# Side-chain replacements in a minibinder against an Spx/MgsR family protein

A loop cysteine, the first of a Cys-X-X-Cys motif, marked the site on the target, an Spx/MgsR family RNA polymerase-binding regulatory protein from a Gammaproteobacteria bacterium. The surrounding surface was rich in arginine and lysine, and the 91-residue minibinder met it mainly through helix 1. All structures and outcomes below were computed rather than measured, and remain plausible but untested predictions.

Target sequence: MTKIYGIRSCDTCRKALAWLASHHIKYEFIDLRADGIDEGLVRRWQKVAGWETLLNKRSITWRKIPPFDREDLNADKACELILSFPTVMKRPVLDNGKQVILGFNGLSYDKLQLK

Starting binder: SKEERIKILMEIEDEVNNLQDQLNEIGDYFEKGEFTKEEAISLVKEVMKDLKKMEKKFAPYEKMPEARQILKEGKKKIEKHAKEIIKKALQ

A model of the two together, with the target as the first chain:
């Protein structure tokens, strides 16, 4: 079952959902703020994509985190930040058990149609 | 090449999405009371400066119809959203 993690008010997330619907791909949408996110899932995504690529340091959320709490990062600290402030993570995250795709643009999901 | 063209289009779209996501966050934090109106307006102005930097960075690619379309539509949405946040903050 394809799961897509994001924020309902995010335009990028909305575009990703529209893409999935228009291609008749069944999905479950999981809201990072309303439903939360567990450590095991963040650890999986870090393993697949790298903890550095998972963080969105351009986000306003990143900017709000005190510098002391976002210095000397490693996989563990990045995970703690994402669990505490889910919007510091890149969004949406598509996870179908085999593939993890971060973000969305017009070409991001083309590989979902490969066999 | 085709690969280079696709890469540039993805970079433009990613940049547009990033600026729009920042405006979404500014609006959300303002509505939650976590930003003052002065802070929200200041951050919106920074997004608008970054929009100008984005336009300058990708200006050489505007002769590509696809790139021009993404930039034009992205600018429109960002400007509209920025105005909505400022209008709400000034109420």
């Amino acid at each position: 079952m394809t799961k897509i993690y994001g924020i309902r008010s995010c335009d990028t997330c909305r575009k990703a959902l529209a893409w999935l619907a228009s291609h008749h791909i069944k999905y479950e949408f999981i809201d990072l703020r309303a439903d939360g996110i567990d450590e095991g899932l963040v650890r999986r995504w870090q393993k697949v994509a790298g903890w550095e690529t998972l963080l969105n340091k351009r986000s306003i959320t990143w900017r709000k985190i005190p510098p002391f709490d976002r210095e000397d990062l490693n996989a563990d600290k990045a995970c703690e930040l994402i669990l505490s402030f889910p919007t510091v993570m890149k969004r949406p995250v598509l996870d179908n058990g085999k593939q993890v795709i971060l973000g969305f643009n017009g070409l991001s999901y083309d590989k979902l149609q490969l066999k | 090449s085709k690969e280079e063209r696709i890469k540039i289009l993805m970079e433009i779209e990613d940049e547009v999405n990033n600026l729009q996501d920042q405006l979404n966050e500014i609006g959300d934090y303002f509505e939650k009371g976590e930003f003052t109106k002065e802070e929200a307006i200041s951050l919106v102005k920074e997004v608008m400066k970054d929009l100008k930097k984005m336009e300058k960075k990708f200006a050489p690619y505007e002769k590509m119809p696809e790139a021009r379309q993404i930039l034009k539509e992205g600018k429109k949405k960002i400007e509209k959203h920025a105005k909505e946040i400022i209008k709400k903050a000034l109420q």

Each candidate carried replacements in the binder and was compared with the reference, the best design up to that point.

## Asn18Gln and Asp21Leu

In helix 1 of the binder, Asn18 rested against target Arg58, while Asp21 only grazed target Cys10, Asp11, Thr12 and Arg91. The candidate scored far above the starting design and became the reference.

Gln18 stayed against Arg58 and added hydrogen bonds to its backbone and to target Asn56, while Leu21 packed against Cys10 and Arg91. The longer amide, the new hydrophobic contact and the removal of an acid near Asp11 may all have helped, but the replacements were not tested separately.

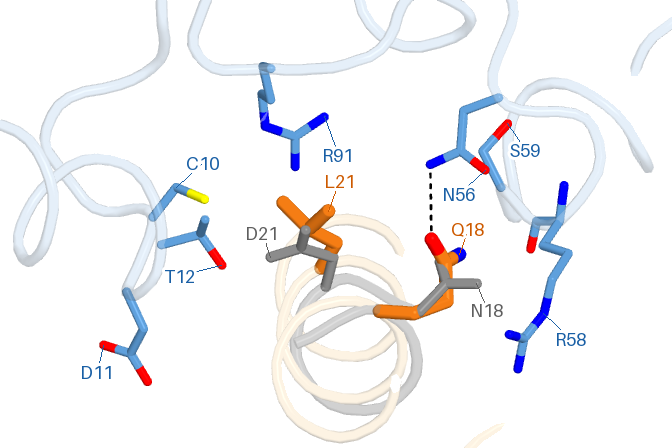
Asn18Gln and Asp21Leu near target Cys10, Asn56, Arg58 and Arg91, with old side chains in gray, new ones in orange and target residues in blue. In every panel, a dashed line is a polar contact in that particular model; only those that persist from model to model count as bonds in the text.

## Met10Arg and Glu13Asp

Earlier in helix 1, Met10 lay against target Asn105 and Leu107, and Glu13 touched Asn105 and hydrogen-bonded to the backbone of target Gly106. Predicted affinity fell sharply, and the pair was discarded.

Asp13 preserved the glutamate's contacts and gained a salt bridge to target Lys15, whereas Arg10 hardly reached Asn105 or Leu107. Lost hydrophobic packing was a plausible cause, although Asp13 could have contributed.

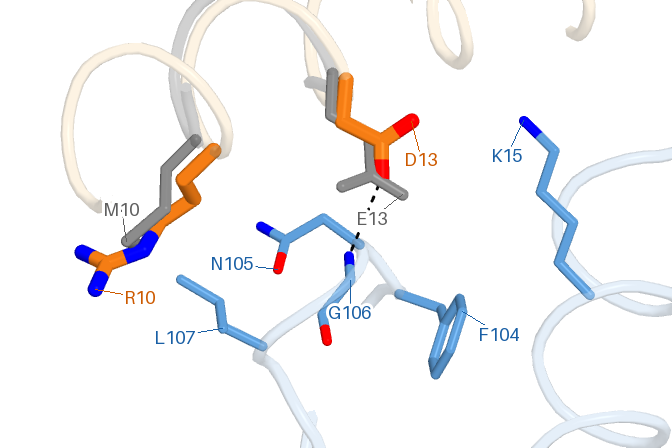
Met10Arg and Glu13Asp beside target Lys15, Asn105, Gly106 and Leu107.

## Asn17Ser

Binder Asn17 contacted target Thr12 and hydrogen-bonded to target Lys15 and the Phe104 backbone. Serine was computed to be unfavorable and was not kept. Ser17 formed a hydrogen bond to Thr12 but was probably too short to span Lys15 and Phe104.

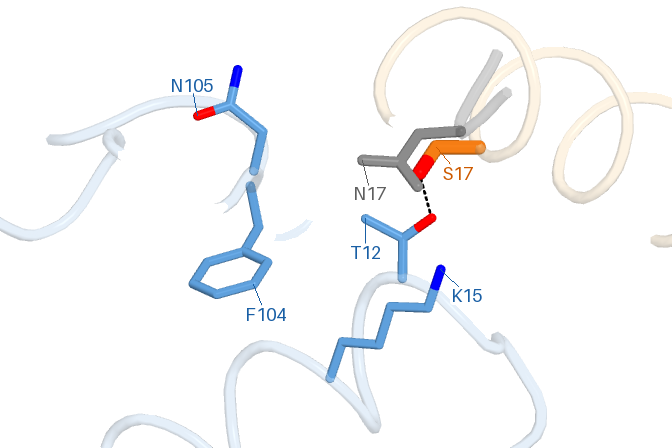
Asn17Ser among target Thr12, Lys15 and Phe104.

## Gln20Glu

Midway along helix 1, Gln20 touched target Asp11 and hydrogen-bonded to target Lys15. The replacement was predicted to be neutral, so the reference stood.

Glu20 remained against Asp11 without the Lys15 bond. Elsewhere, binder Asn24 gained a hydrogen bond to target Arg91, and binder Lys77 approached the similarly charged Lys15. These gains and losses may have cancelled.

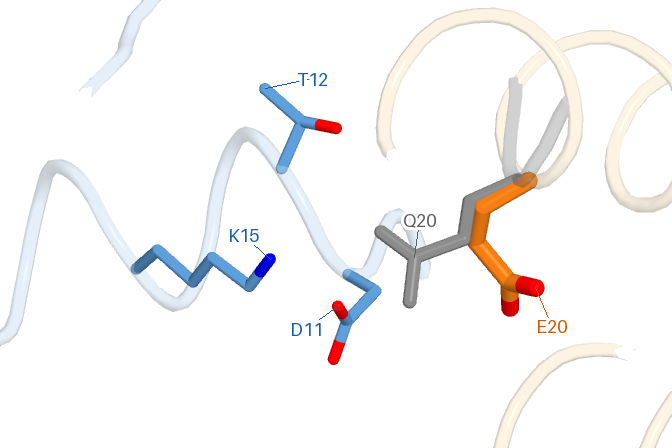
Gln20Glu with target Asp11, Thr12 and Lys15.

## Glu15Ser

Binder Glu15 formed a salt bridge with target Arg58. The serine candidate scored far below the reference and was dropped. Ser15 had no persistent contact with the target, suggesting that a short, neutral side chain could not substitute for the charge pair.

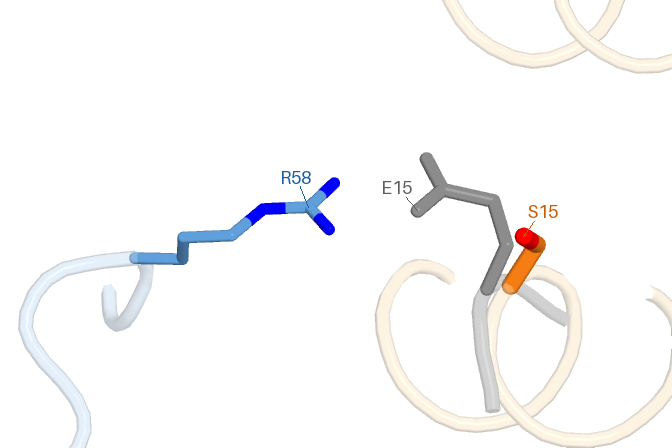
Glu15Ser opposite target Arg58.

## Phe35Leu

Phe35, in the loop after helix 1, leaned on target Ile60 and Lys64. Predicted affinity was essentially unchanged, and phenylalanine was retained.

Leu35 merely brushed Lys64, but binder Leu43 now packed against Ile60, perhaps compensating for the missing ring. Binder Glu34 exchanged its salt bridge to Lys64 for a hydrogen bond from its own backbone.

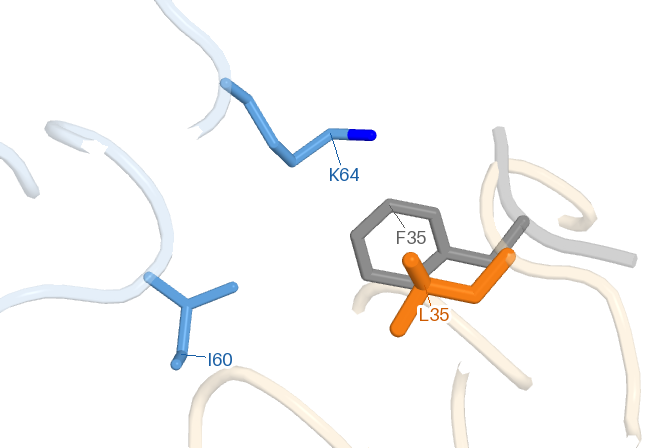
Phe35Leu next to target Ile60 and Lys64.

## Asp14Leu

Asp14 of helix 1 hydrogen-bonded to target Asn105. Leucine was predicted to be strongly deleterious and was rejected.

Leu14 made no lasting target contact, and binder Asn17 lost its bond to the target Phe104 backbone. A nonpolar side chain cannot hydrogen-bond to Asn105, and the disruption apparently spread to the next helical turn.

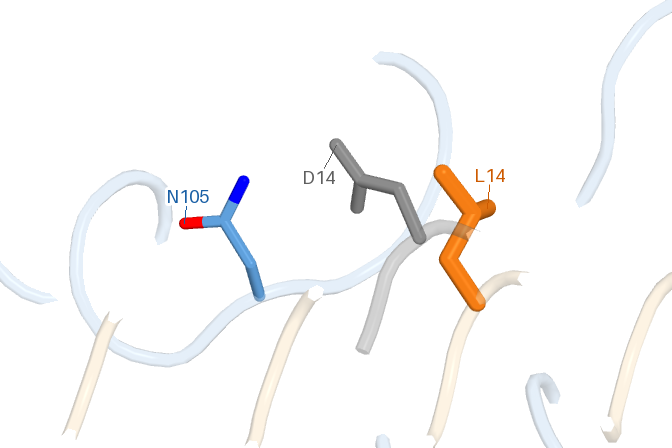
Asp14Leu near target Asn105.

## Glu13Asp and Leu43Gln

Binder Glu13 engaged target Asn105 and the Gly106 backbone, while Leu43, in helix 2, made only marginal contact with target Ile60 and Arg63. Together the replacements were expected to reduce affinity, and neither was kept.

Asp13 maintained the contacts at its position. Gln43 hydrogen-bonded to Arg63, and binder Asp14 and Asn24 also gained contacts. However, the salt bridges from binder Glu34 to target Lys64 and from binder Glu46 to Arg63 disappeared, which may have outweighed the gains.

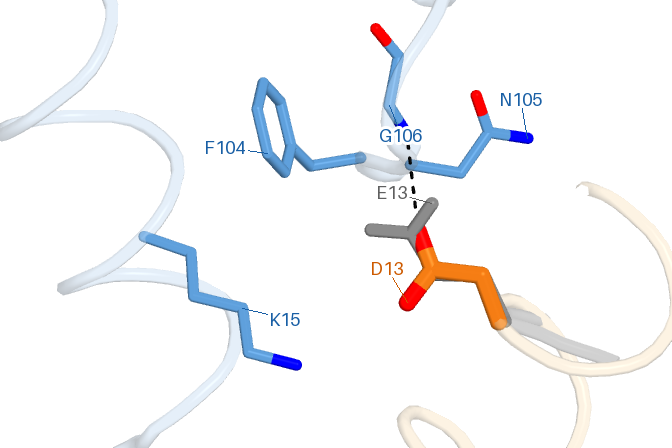
Glu13Asp with target Lys15, Asn105 and Gly106.

## Tyr29Leu and Phe35Trp

Tyr29, late in helix 1, sat against target Ile60, Thr61 and Lys64 and hydrogen-bonded to Thr61. Binder Phe35 also touched Ile60 and Lys64. The pair was computed to be highly unfavorable and was set aside.

Trp35 preserved the loop's packing, but Leu29 only skimmed Ile60, and binder Glu25 lost its bond to the Thr61 backbone. Removal of the tyrosine ring and hydroxyl offered a likely explanation, though a cost from tryptophan was not excluded.

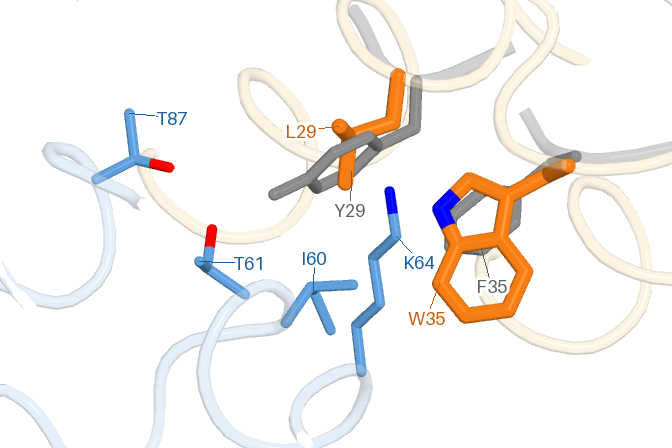
Tyr29Leu and Phe35Trp beside target Ile60, Thr61 and Lys64.

## Glu13Tyr and Glu46Asp

Binder Glu13 touched target Asn105 and bonded to the Gly106 backbone, and Glu46 in helix 2 formed a salt bridge with target Arg63. The candidate scored far below the reference, which stayed in place.

Tyr13 lay against Asn105 and Gly106 without the hydrogen bond, Asp46 scarcely reached Arg63, and binder Lys77 came close to the positive charge of target Lys15. Either lost polar interaction could have accounted for the decline.

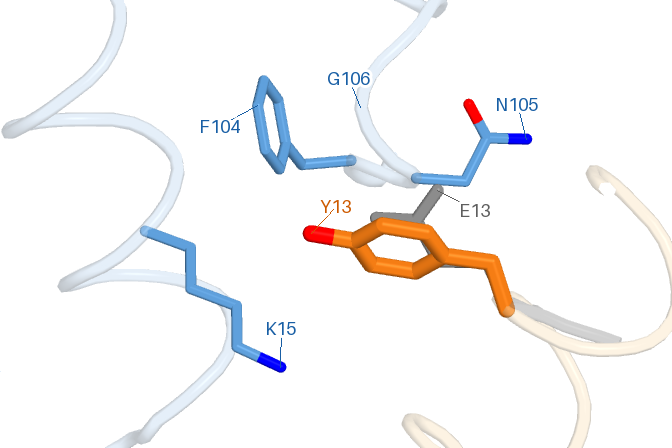
Glu13Tyr near target Lys15, Asn105 and Gly106.

## Asp14Pro

This candidate replaced binder Asp14, the hydrogen-bond partner of target Asn105. Predicted affinity fell, and aspartate was retained.

Pro14 kept only a glancing contact with Asn105, again consistent with a need for the hydrogen bond. The contacts did not explain why proline, usually disruptive in a helix, cost less than leucine.

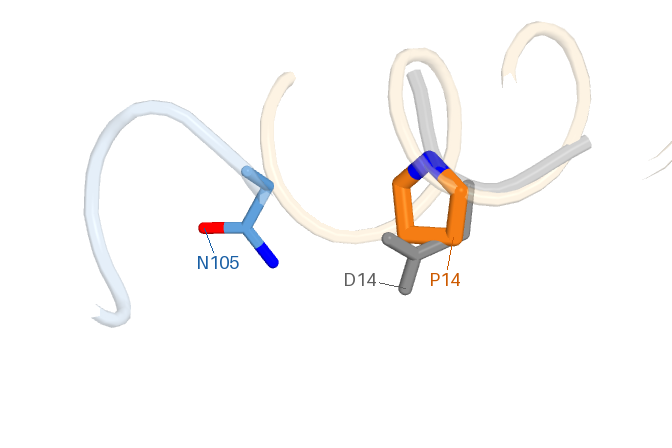
Asp14Pro beside target Asn105.

## Glu25Arg

Binder Glu25 nestled against target Ser59 and Ile60, hydrogen-bonding to the backbones of target Ile60 and Thr61 and to the Thr61 side chain. Arginine was predicted to be severely deleterious and was rejected.

The complex could not be modelled reliably, so no new contacts were assigned. The carboxylate had probably capped the start of a target helix, where exposed backbone amides favor an acid. Arginine could not fill that role and may also have been repelled by target Arg91.

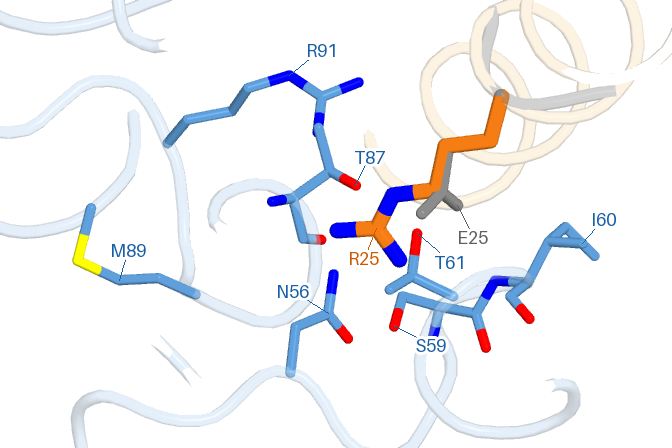
Glu25Arg, overlaid on the reference pose, among target Ser59, Ile60, Thr61 and Arg91.

## Asn24Phe

Asn24 of helix 1 lay against target Cys10. Phenylalanine was expected to enhance affinity, and this candidate became the reference.

Phe24 covered target Ile7, Ser9 and Cys10, suggesting that this loop offered more packing surface than a small amide could use. Target Arg91 also gained a hydrogen bond to the binder's Leu21 backbone and a salt bridge with binder Glu25, which now touched target Thr87. The ring may therefore have helped seat its neighbors.

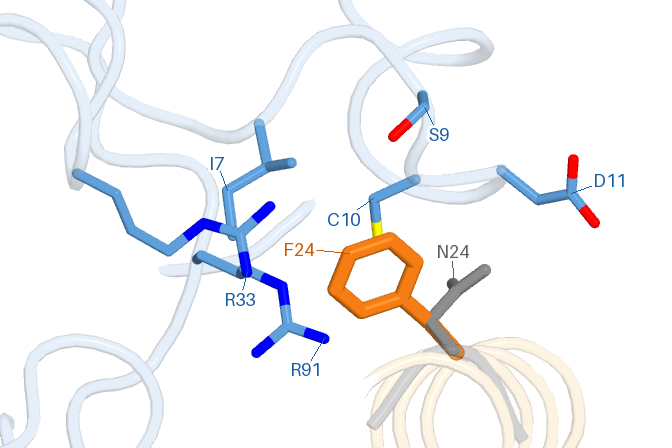
Asn24Phe with target Ile7, Ser9, Cys10 and Arg91.

## Glu13Tyr and Lys32Glu

Binder Glu13 still contacted target Asn105 and the Gly106 backbone, while Lys32, at the end of helix 1, sat near the positive charge of target Arg33. Predicted affinity fell far below that of the new reference, and the pair was discarded.

Glu32 removed the like-charge pairing but found no stable partner. Tyr13 rested on target Lys15 and Asn105 without bonding to Gly106. The backbones of binder Met10 and Asn17 lost their bonds to the target, and binder Gln20 switched from Lys15 to target Asp11. The bulky ring may have disturbed this polar network, but it was never tested alone.

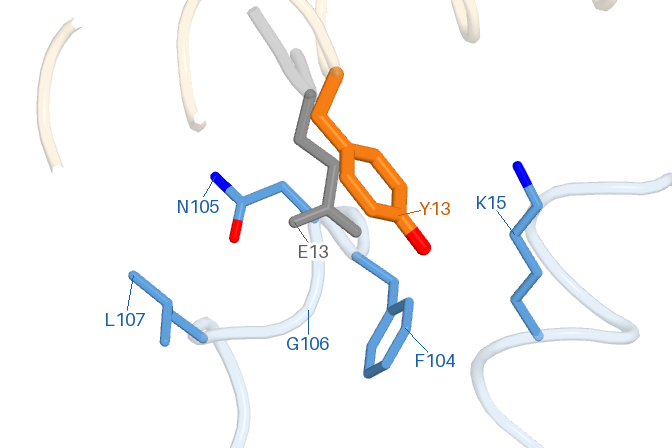
Glu13Tyr among target Lys15, Asn105, Gly106 and Leu107.

## Met10Ile and Ile26Tyr

Binder Met10 packed against target Asn105 and Leu107, with its backbone bonded to Asn105. Further along helix 1, Ile26 touched target Ile60. The combination was computed to be strongly unfavorable and was not adopted.

Both new residues kept their predecessors' contacts. However, binder Leu21 lost its packing with target Thr12 and its bond to target Arg91, and binder Gln22 lost its bond to the target Arg58 backbone. Altered side-chain shape at either position may have shifted the helix.

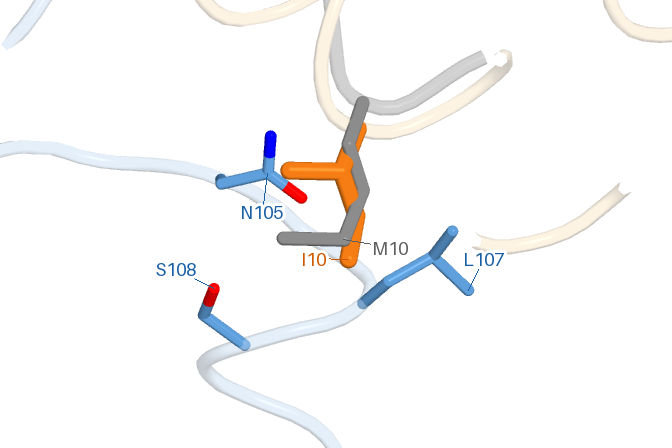
Met10Ile near target Asn105, Leu107 and Ser108.

## Asp14Gln

In the reference, binder Asp14 remained hydrogen-bonded to target Asn105. The glutamine candidate scored below it and was dropped.

Gln14 made little contact with Asn105, and the backbone of binder Asn17 lost its bond to target Thr12. Since leucine, proline and glutamine all forfeited the Asn105 bond, the position appeared to need aspartate's length or charge, beyond polarity alone.

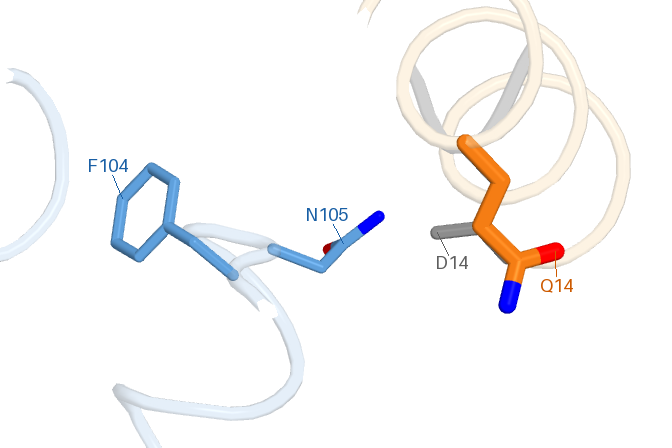
Asp14Gln beside target Phe104 and Asn105.

## The resulting design and the target's preferences

The best design combined Asn18Gln, Asp21Leu and Asn24Phe. It scored far above the starting binder, and its interface was predicted with confidence.

Final binder: SKEERIKILMEIEDEVNQLQLQLFEIGDYFEKGEFTKEEAISLVKEVMKDLKKMEKKFAPYEKMPEARQILKEGKKKIEKHAKEIIKKALQ

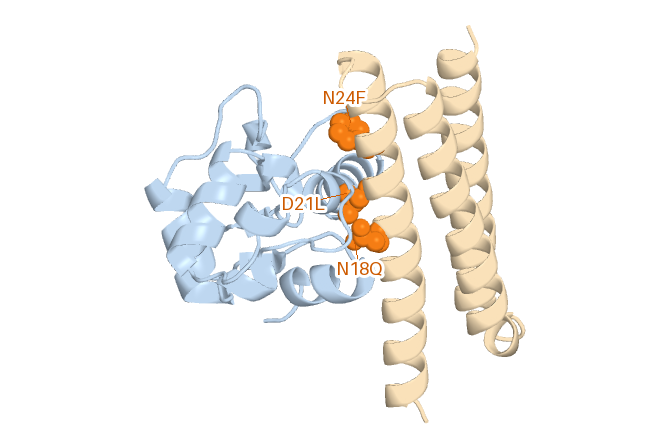
The whole complex, with the target in pale blue, the binder in pale orange and the side chains of Asn18Gln, Asp21Leu and Asn24Phe as orange spheres.

The predictions favored a helix with hydrophobic side chains facing the target's Cys10 loop and Arg91: an aromatic ring at binder position 24 and leucine at 21, the latter supported only jointly with glutamine at 18. Around them, they favored precisely placed polar groups. Binder Glu25 met the start of the target's Ile60 helix, Glu15 paired with target Arg58, Asp14 bonded to target Asn105, and Asn17 bridged target Lys15 and Phe104.

Paired replacements gave weaker support for keeping binder Met10, Glu13, Ile26, Tyr29 and Glu46, while positions 20 and 35 tolerated conservative changes. Above all, the predictions argued against reversing the charge at 25, removing the acids at 14 and 15, or shortening the side chain at 17.